User: What surface does this nanobody cover on its target, the bacterial ribosome assembly RNA-binding protein YhbY?

Target sequence: MPDDVPTEPKAPSPADAPVEPNAAARRPAPELNGAARKRLRALAHPLKPVVMVGEAGLSPSVLAALDEALARHELVKVRLRQPEDKRGTARELAEAMGAALCGVVGHTVILYRPDPDAPRIELPGGA

Starting nanobody: ELQLVESGGGLVQAGGSLTVSCAASGFTFSNVAMGWSRQAPGKERELVAYITPVGVAAYEDTVKGRFTISRDNAKNTLYLQMNSLKPEDTAMYYCARRDRSRGGKLYWGQGTQVTVSG

The two are predicted to dock like this:
């Protein structure tokens, strides 16, 4: 009798891919007005960064971890390690995730991507 | 119900190319990030490619520039095009997705074997 119980596979490392164009499937980033951004930045203030972006930039591990975090929490912080161009990196992260860039505070990027079916964060102006 | 079925594996010479695919059903494919993992004999499973719902992809360094992940949301199909194959790419290849209903855990299918000789 095998002693092995099938185990759930180890959670994948999110470290592994360059960009693939599948534009037919792309969901646009949410459009946010200034009041919505301000509220999201305020809601983000007590949050801890969920992902660190290092020298490798948008590595597969960054993409997978950030995608999971956004799907789980909708509003997340990302810490940039020694960024050469923090605003450029922030825009790149937002575009890669289909997320709105809510702000950059120090070396921390605030991203928002609501659940398309059941958004959990209420925003002013119906956004 | 959720199903992921990989296919297209086989034997290929080093330097050759192969495309594996994954037929997905039981969920809204276009809303879900997808990935390819592989497991070589005696090694742990590793994520080699990942693609977000908006189509942005990332790759493990050892396959970057050689492998391309893509998705066709009209066909509920995930692809991995593998070029310039090396013997160390020999592995069982698994399609993977995140399951939001189970706290974001990854599921994967049965796998398709890719063997690179030469």

Model: The modelled site spans helices and neighbouring loops, mixing alanine, proline, leucine and methionine with charged residues, many of them acidic. All structures and outcomes here are computed predictions, untested by experiment. Numbering runs sequentially along each chain, with no antibody scheme.

User: My colleague thinks V56I, in the binder's CDR2, weakens binding. Is that true?

Model: The starting design has no reliable placement on the target, so Val56 has no contacts to assign. No, predicted binding is comparable. Adding a carbon to this side chain leaves the placement unresolved, and the start remains the working design.

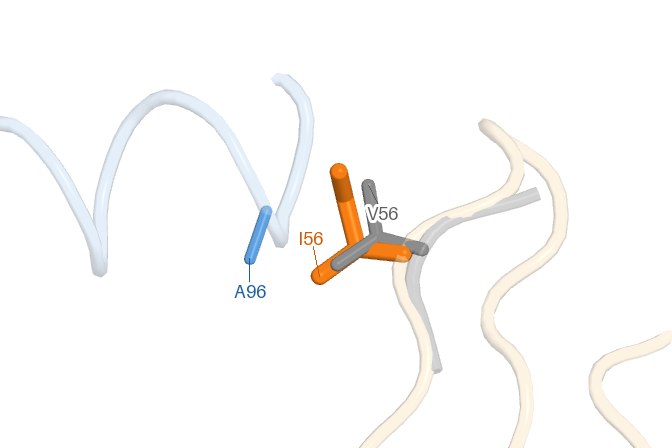
V56I near target Ala96, with the old binder laid onto the new pose, the old side chain gray, the new one orange and the target residue blue. The close-ups each come from a single predicted structure, whose polar contacts are dashed; only those that persist from model to model count as bonds in the text.

User: Is the F29S candidate worse at binding than the working design?

Model: Phe29, in CDR1, likewise has no trustworthy contacts. No, this candidate is predicted to bind far better, and it becomes the working design. The binder now has a defined pose, although Ser29 makes no consistent contact with the target. The benefit may be indirect: removing a bulky ring could let the binding loops settle differently.

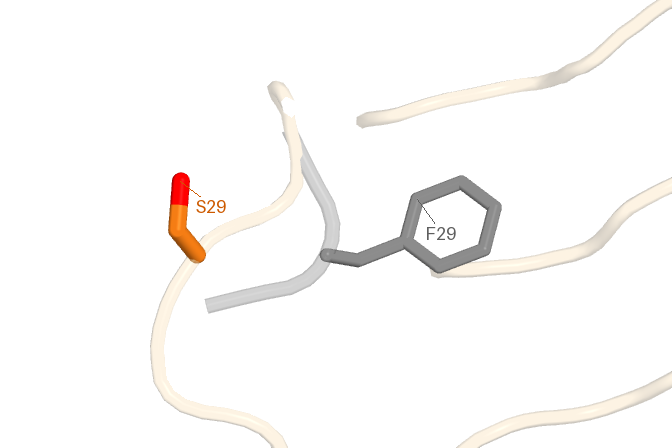
F29S, with the old binder laid onto the new pose and no target residue near enough to draw.

User: With F29S carried forward, what verdict would you give V56A?

Model: Binder Val56 now rests against target Ala96. The verdict is unfavourable, as predicted binding goes down. Ala56 still meets Ala96, and a shifted pose adds contacts, including a salt bridge from binder Arg100 to target Asp117. Those gains do not compensate, perhaps because alanine covers this nonpolar spot less fully.

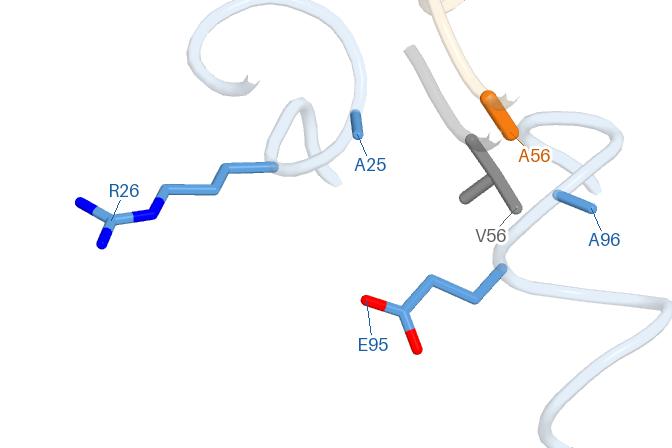
V56A beside target Ala25, Arg26, Glu95 and Ala96.

User: Should I expect V54W to leave binding intact, or change it?

Model: Val54, in CDR2, lies against target Arg26, Arg27 and Ala96, and its backbone hydrogen bonds to Arg26. Expect binding to stay about the same. Trp54 meets target Arg26, Met97, Gly98 and Arg113 and hydrogen bonds to the backbone of Arg27. However, the binder moves, and its Thr52, Pro53 and Arg100 lose contact with target Met97, Asp67 and Pro116, respectively. Gains and losses plausibly cancel, and the substitution is not kept.

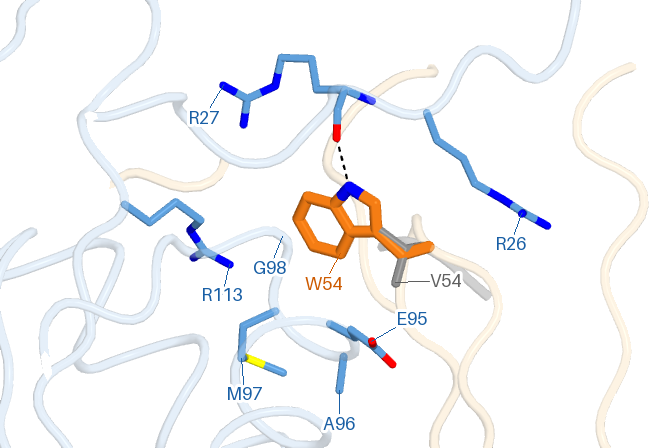
V54W near target Arg26, Arg27, Met97, Gly98 and Arg113, with the old binder overlaid on the new pose.

User: Summarise the binding consequence of R98Y.

Model: Arg98, in CDR3, forms a salt bridge with target Asp67, hydrogen bonds to the backbone of Ala64 and touches Glu68. The prediction is reduced binding. Tyr98 only leans on Ala64, and in the shifted pose binder Val54 leaves target Arg27 while binder Arg100 leaves target Pro116. A large neutral ring may suit this acidic patch less well than a flexible cation.

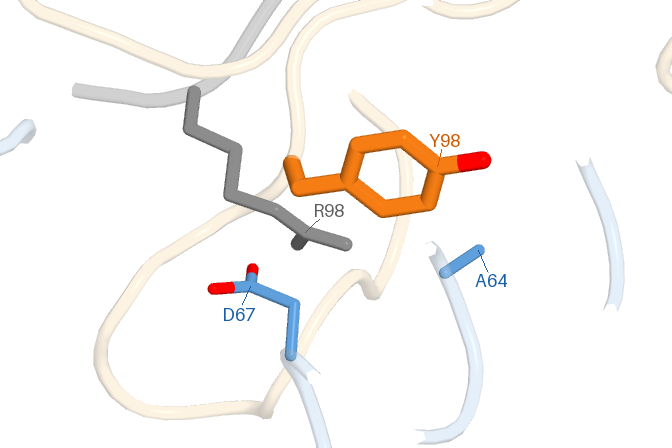
R98Y near target Ala64 and Asp67, with the old binder overlaid on the new pose.

User: My colleague expects R98H to bind more poorly than the working design. Do you agree?

Model: It replaces the same arginine, which reaches target Ala64, Asp67 and Glu68. No, computed binding is comparable, though Arg98 stays. His98 touches only Ala64, and the same contacts disappear elsewhere as with tyrosine. The lost salt bridge therefore cannot by itself explain tyrosine's result. Histidine's smaller ring may simply fit more easily.

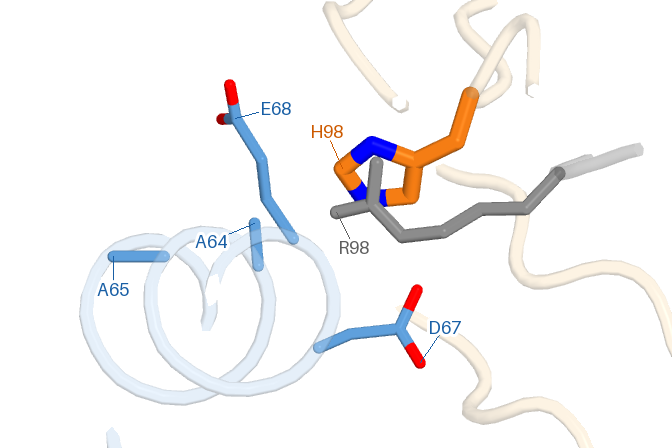
R98H beside target Ala64, Ala65, Asp67 and Glu68.

User: Is A33N worse than the working design?

Model: Ala33, in CDR1, just grazes target Asp67. Yes, predicted binding is far worse. Asn33 hydrogen bonds to Asp67, but the binder adopts a different pose. The larger side chain probably does not fit the earlier arrangement, so a new hydrogen bond need not mean a better interface.

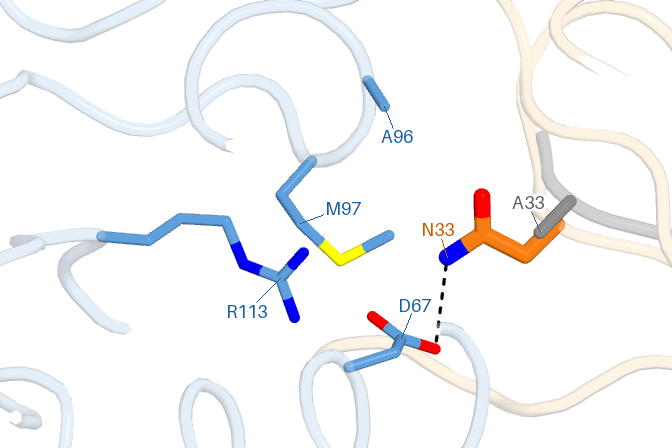
A33N near target Asp67, Ala96, Met97 and Arg113, with the old binder overlaid on the new pose.

User: What is your verdict on Y59K?

Model: Tyr59, in CDR2, only brushes target Pro60. This is very unfavourable, with a large fall in predicted binding. Lys59 brushes Pro60 too, but as the pose shifts, binder Arg98 loses its hydrogen bond to target Ala64 and binder Tyr50 presses against target Asp67. These contacts hardly explain so large a drop. The tyrosine may support the nanobody's own structure.

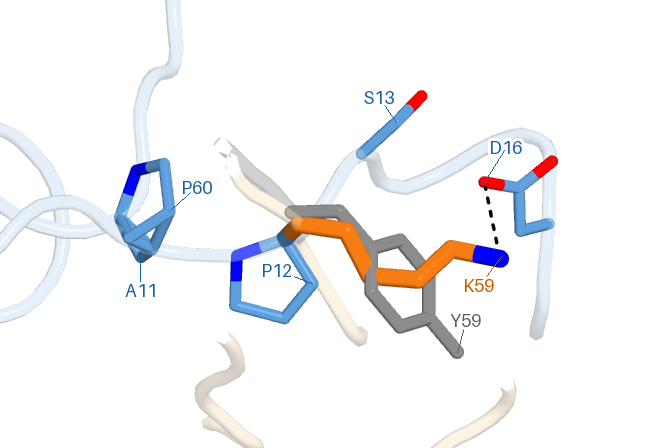
Y59K near target Pro12, Asp16 and Pro60, with the old binder overlaid on the new pose.

User: Would V54D change binding or leave it intact?

Model: Binder Val54 contacts target Arg26, Arg27 and Ala96. Expect a large change for the worse. Asp54 still touches Arg26 and hydrogen bonds to the backbone of Arg27, but it loses Ala96, and binder Glu60 comes away from target Pro60. Since tryptophan is tolerated, the likely problem is partly burying a charge where nonpolar bulk fits, even with arginines nearby.

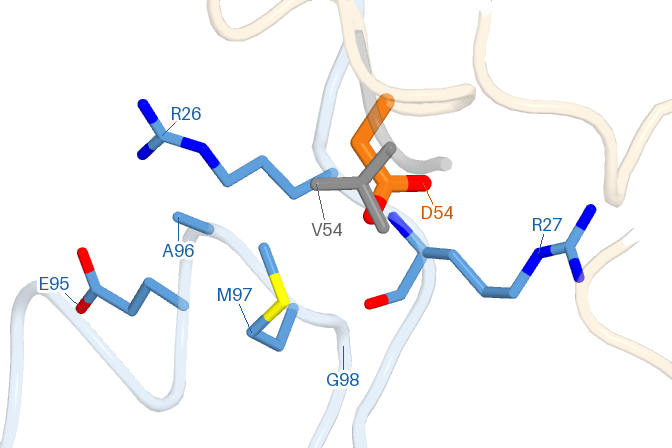
V54D beside target Arg26, Arg27, Glu95 and Ala96.

User: Sum up what Y50Q does to binding.

Model: Tyr50, in CDR2, lies across target Pro60, Leu63 and Ala64 and hydrogen bonds to Asp67. Predicted binding is greatly reduced, and no dependable pose remains. Glutamine can form hydrogen bonds, but it presumably cannot replace the ring's broad contact with the helix.

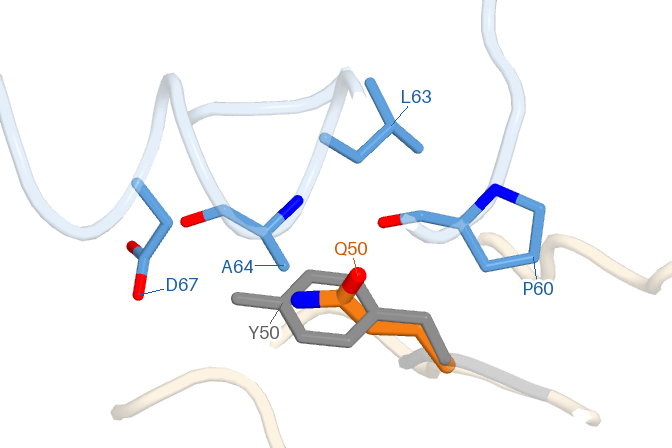
Y50Q laid onto the earlier design's pose, beside target Pro60, Leu63, Ala64 and Asp67.

User: My colleague suspects A33K weakens binding. What is your opinion?

Model: Binder Ala33 makes only glancing contact with target Asp67. The prediction backs your colleague by a wide margin. Lysine might seem a natural partner for that aspartate, yet the binder can no longer be placed reliably. Together with A33N, this suggests that small size matters more here than complementary chemistry.

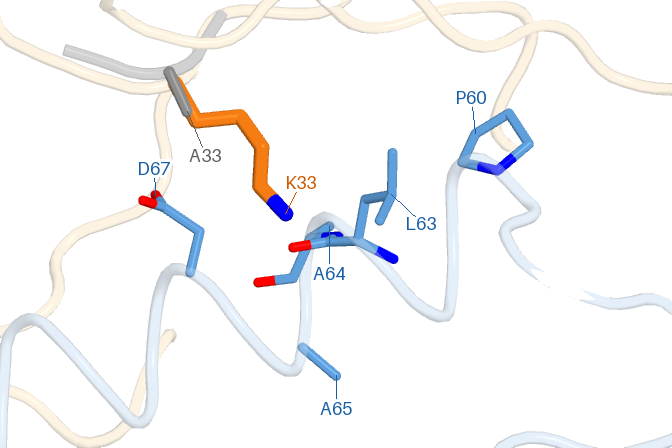
A33K laid onto the earlier design's pose, near target Leu63, Ala64 and Asp67.

User: Does V56Q bind worse than the working design?

Model: Binder Val56 sits on target Ala96. Yes, modelled binding is worse. Gln56 keeps that contact, while a shift brings binder Asn31 onto target Ala25 and breaks the hydrogen bond from binder Arg98 to target Ala64. With alanine also losing ground, this position seems to prefer a branched, nonpolar side chain.

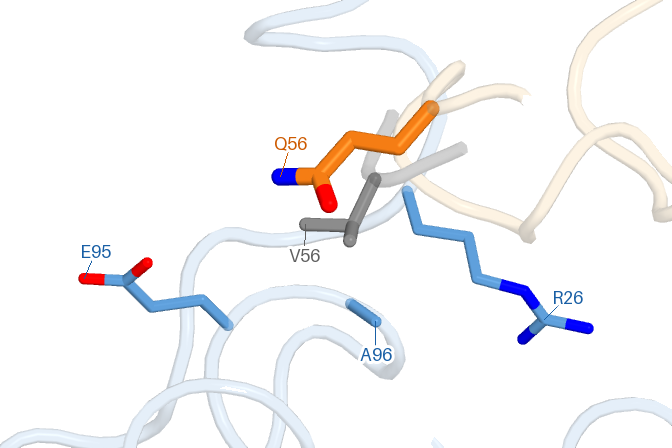
V56Q beside target Arg26, Glu95 and Ala96.

User: How would you judge A58V?

Model: Ala58, in CDR2, touches target Pro60. The verdict is neutral: predicted binding is flat, so alanine stays. Val58 reaches target Leu63 as well, and binder Val54 picks up target Met97 and Gly98. There appears to be room for valine, but extra contact brings no clear benefit.

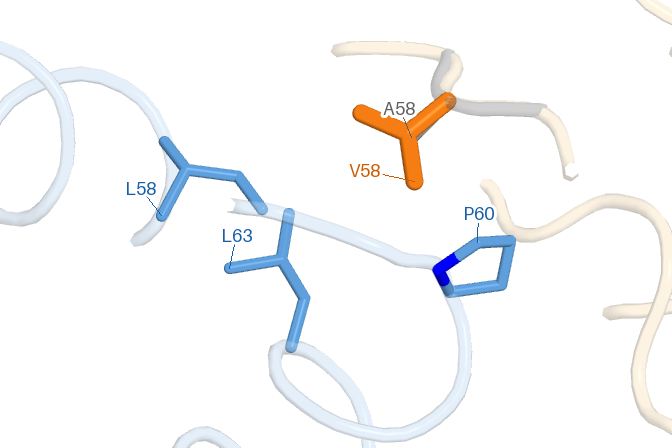
A58V near target Leu58, Pro60 and Leu63, with the old binder overlaid on the new pose.

User: Should I expect G55M to alter binding?

Model: Gly55, in CDR2, has no lasting contact with the target. Expect a change for the worse. Met55 reaches target Ala25, and the shifted pose adds contacts through binder Tyr50, Val54 and Ala58, so the contacts do not explain the decline. Glycine may permit a backbone turn that methionine strains.

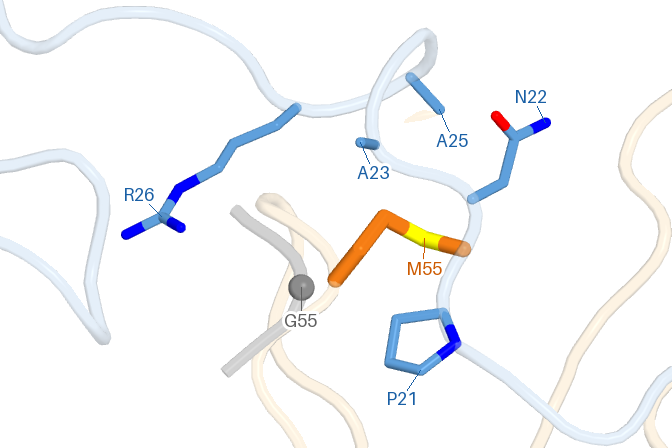
G55M beside target Pro21, Asn22, Ala25 and Arg26.

User: Summarise the effect of Y50E.

Model: Binder Tyr50 covers target Pro60, Leu63 and Ala64 and hydrogen bonds to Asp67. Computed binding is sharply reduced. As with glutamine, the pose becomes uncertain. Losing the ring is the likely shared cause, and glutamate may also repel Asp67.

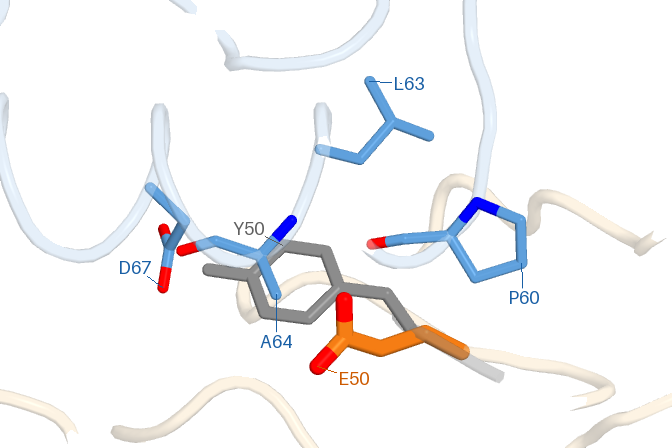
Y50E with target Pro60, Leu63, Ala64 and Asp67.

User: My colleague thinks P53G binds more poorly than the working design. Is that so?

Model: Pro53, in CDR2, rests against target Asp67. No, this candidate is predicted to bind more strongly and becomes the working design. Gly53 only skims target Ala25. As the pose shifts, binder Val54 leaves target Arg27, binder Glu60 leaves target Pro60, and binder Arg98 loses its salt bridge to Asp67. These losses do not account for the gain, but freeing the loop from a rigid proline may let it seat better.

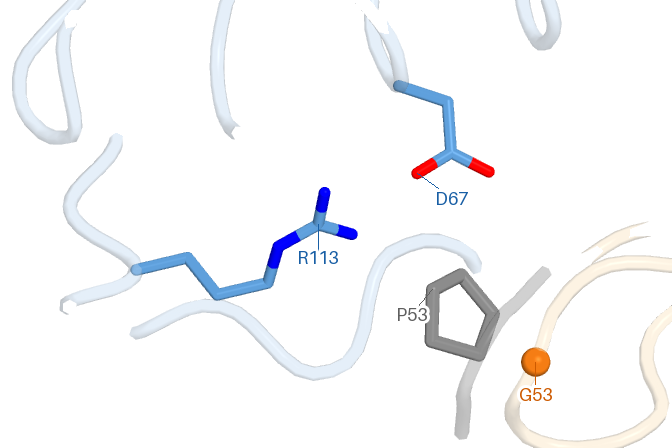
P53G beside target Asp67 and Arg113.

User: Which design is best overall?

Model: F29S/P53G, which has a confidently modelled interface and is predicted to bind far better than the start.

Its sequence: ELQLVESGGGLVQAGGSLTVSCAASGFTSSNVAMGWSRQAPGKERELVAYITGVGVAAYEDTVKGRFTISRDNAKNTLYLQMNSLKPEDTAMYYCARRDRSRGGKLYWGQGTQVTVSG

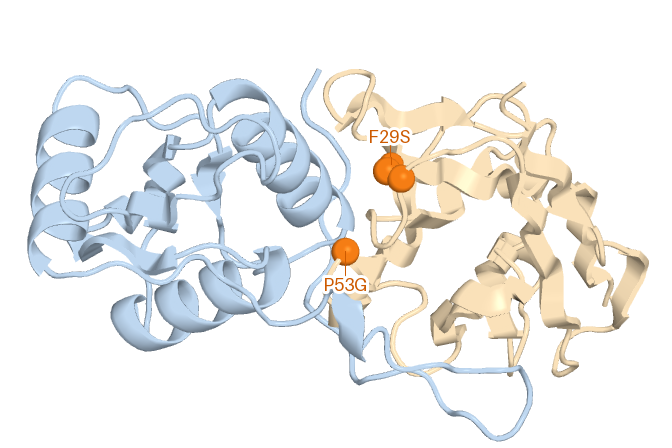
The whole final complex, with the target pale blue, the binder pale orange and the F29S/P53G positions as orange spheres.

User: What does this target want from a binder?

Model: The predictions favour an interface built around CDR2. Binder Tyr50 lays its ring over target Pro60, Leu63 and Ala64 and hydrogen bonds to Asp67, while binder Leu47 and Ala58 also cover Pro60. Binder Thr52, Val54 and Val56 gather around target Ala96, with the threonine hydrogen bonding to its backbone. Binder positions 54 and 56 do best with nonpolar side chains, and there is room for tryptophan at 54 and valine at 58.

In CDR3, Arg98 lies against target Asp67 and Glu68, though histidine does about as well before P53G is added, and binder Arg100 forms a salt bridge with target Asp117. Binder Leu47, Thr52 and Arg100 are never varied, so their importance is inferred from contacts alone.

Within the binder, the predictions also favour serine at 29, glycine at 53 and 55, alanine at 33 and tyrosine at 59, probably for shape and fit, since they touch the target little or not at all. They argue against losing the ring at 50, enlarging 33, placing an acid at 54, making 56 smaller or polar, and putting tyrosine at 98.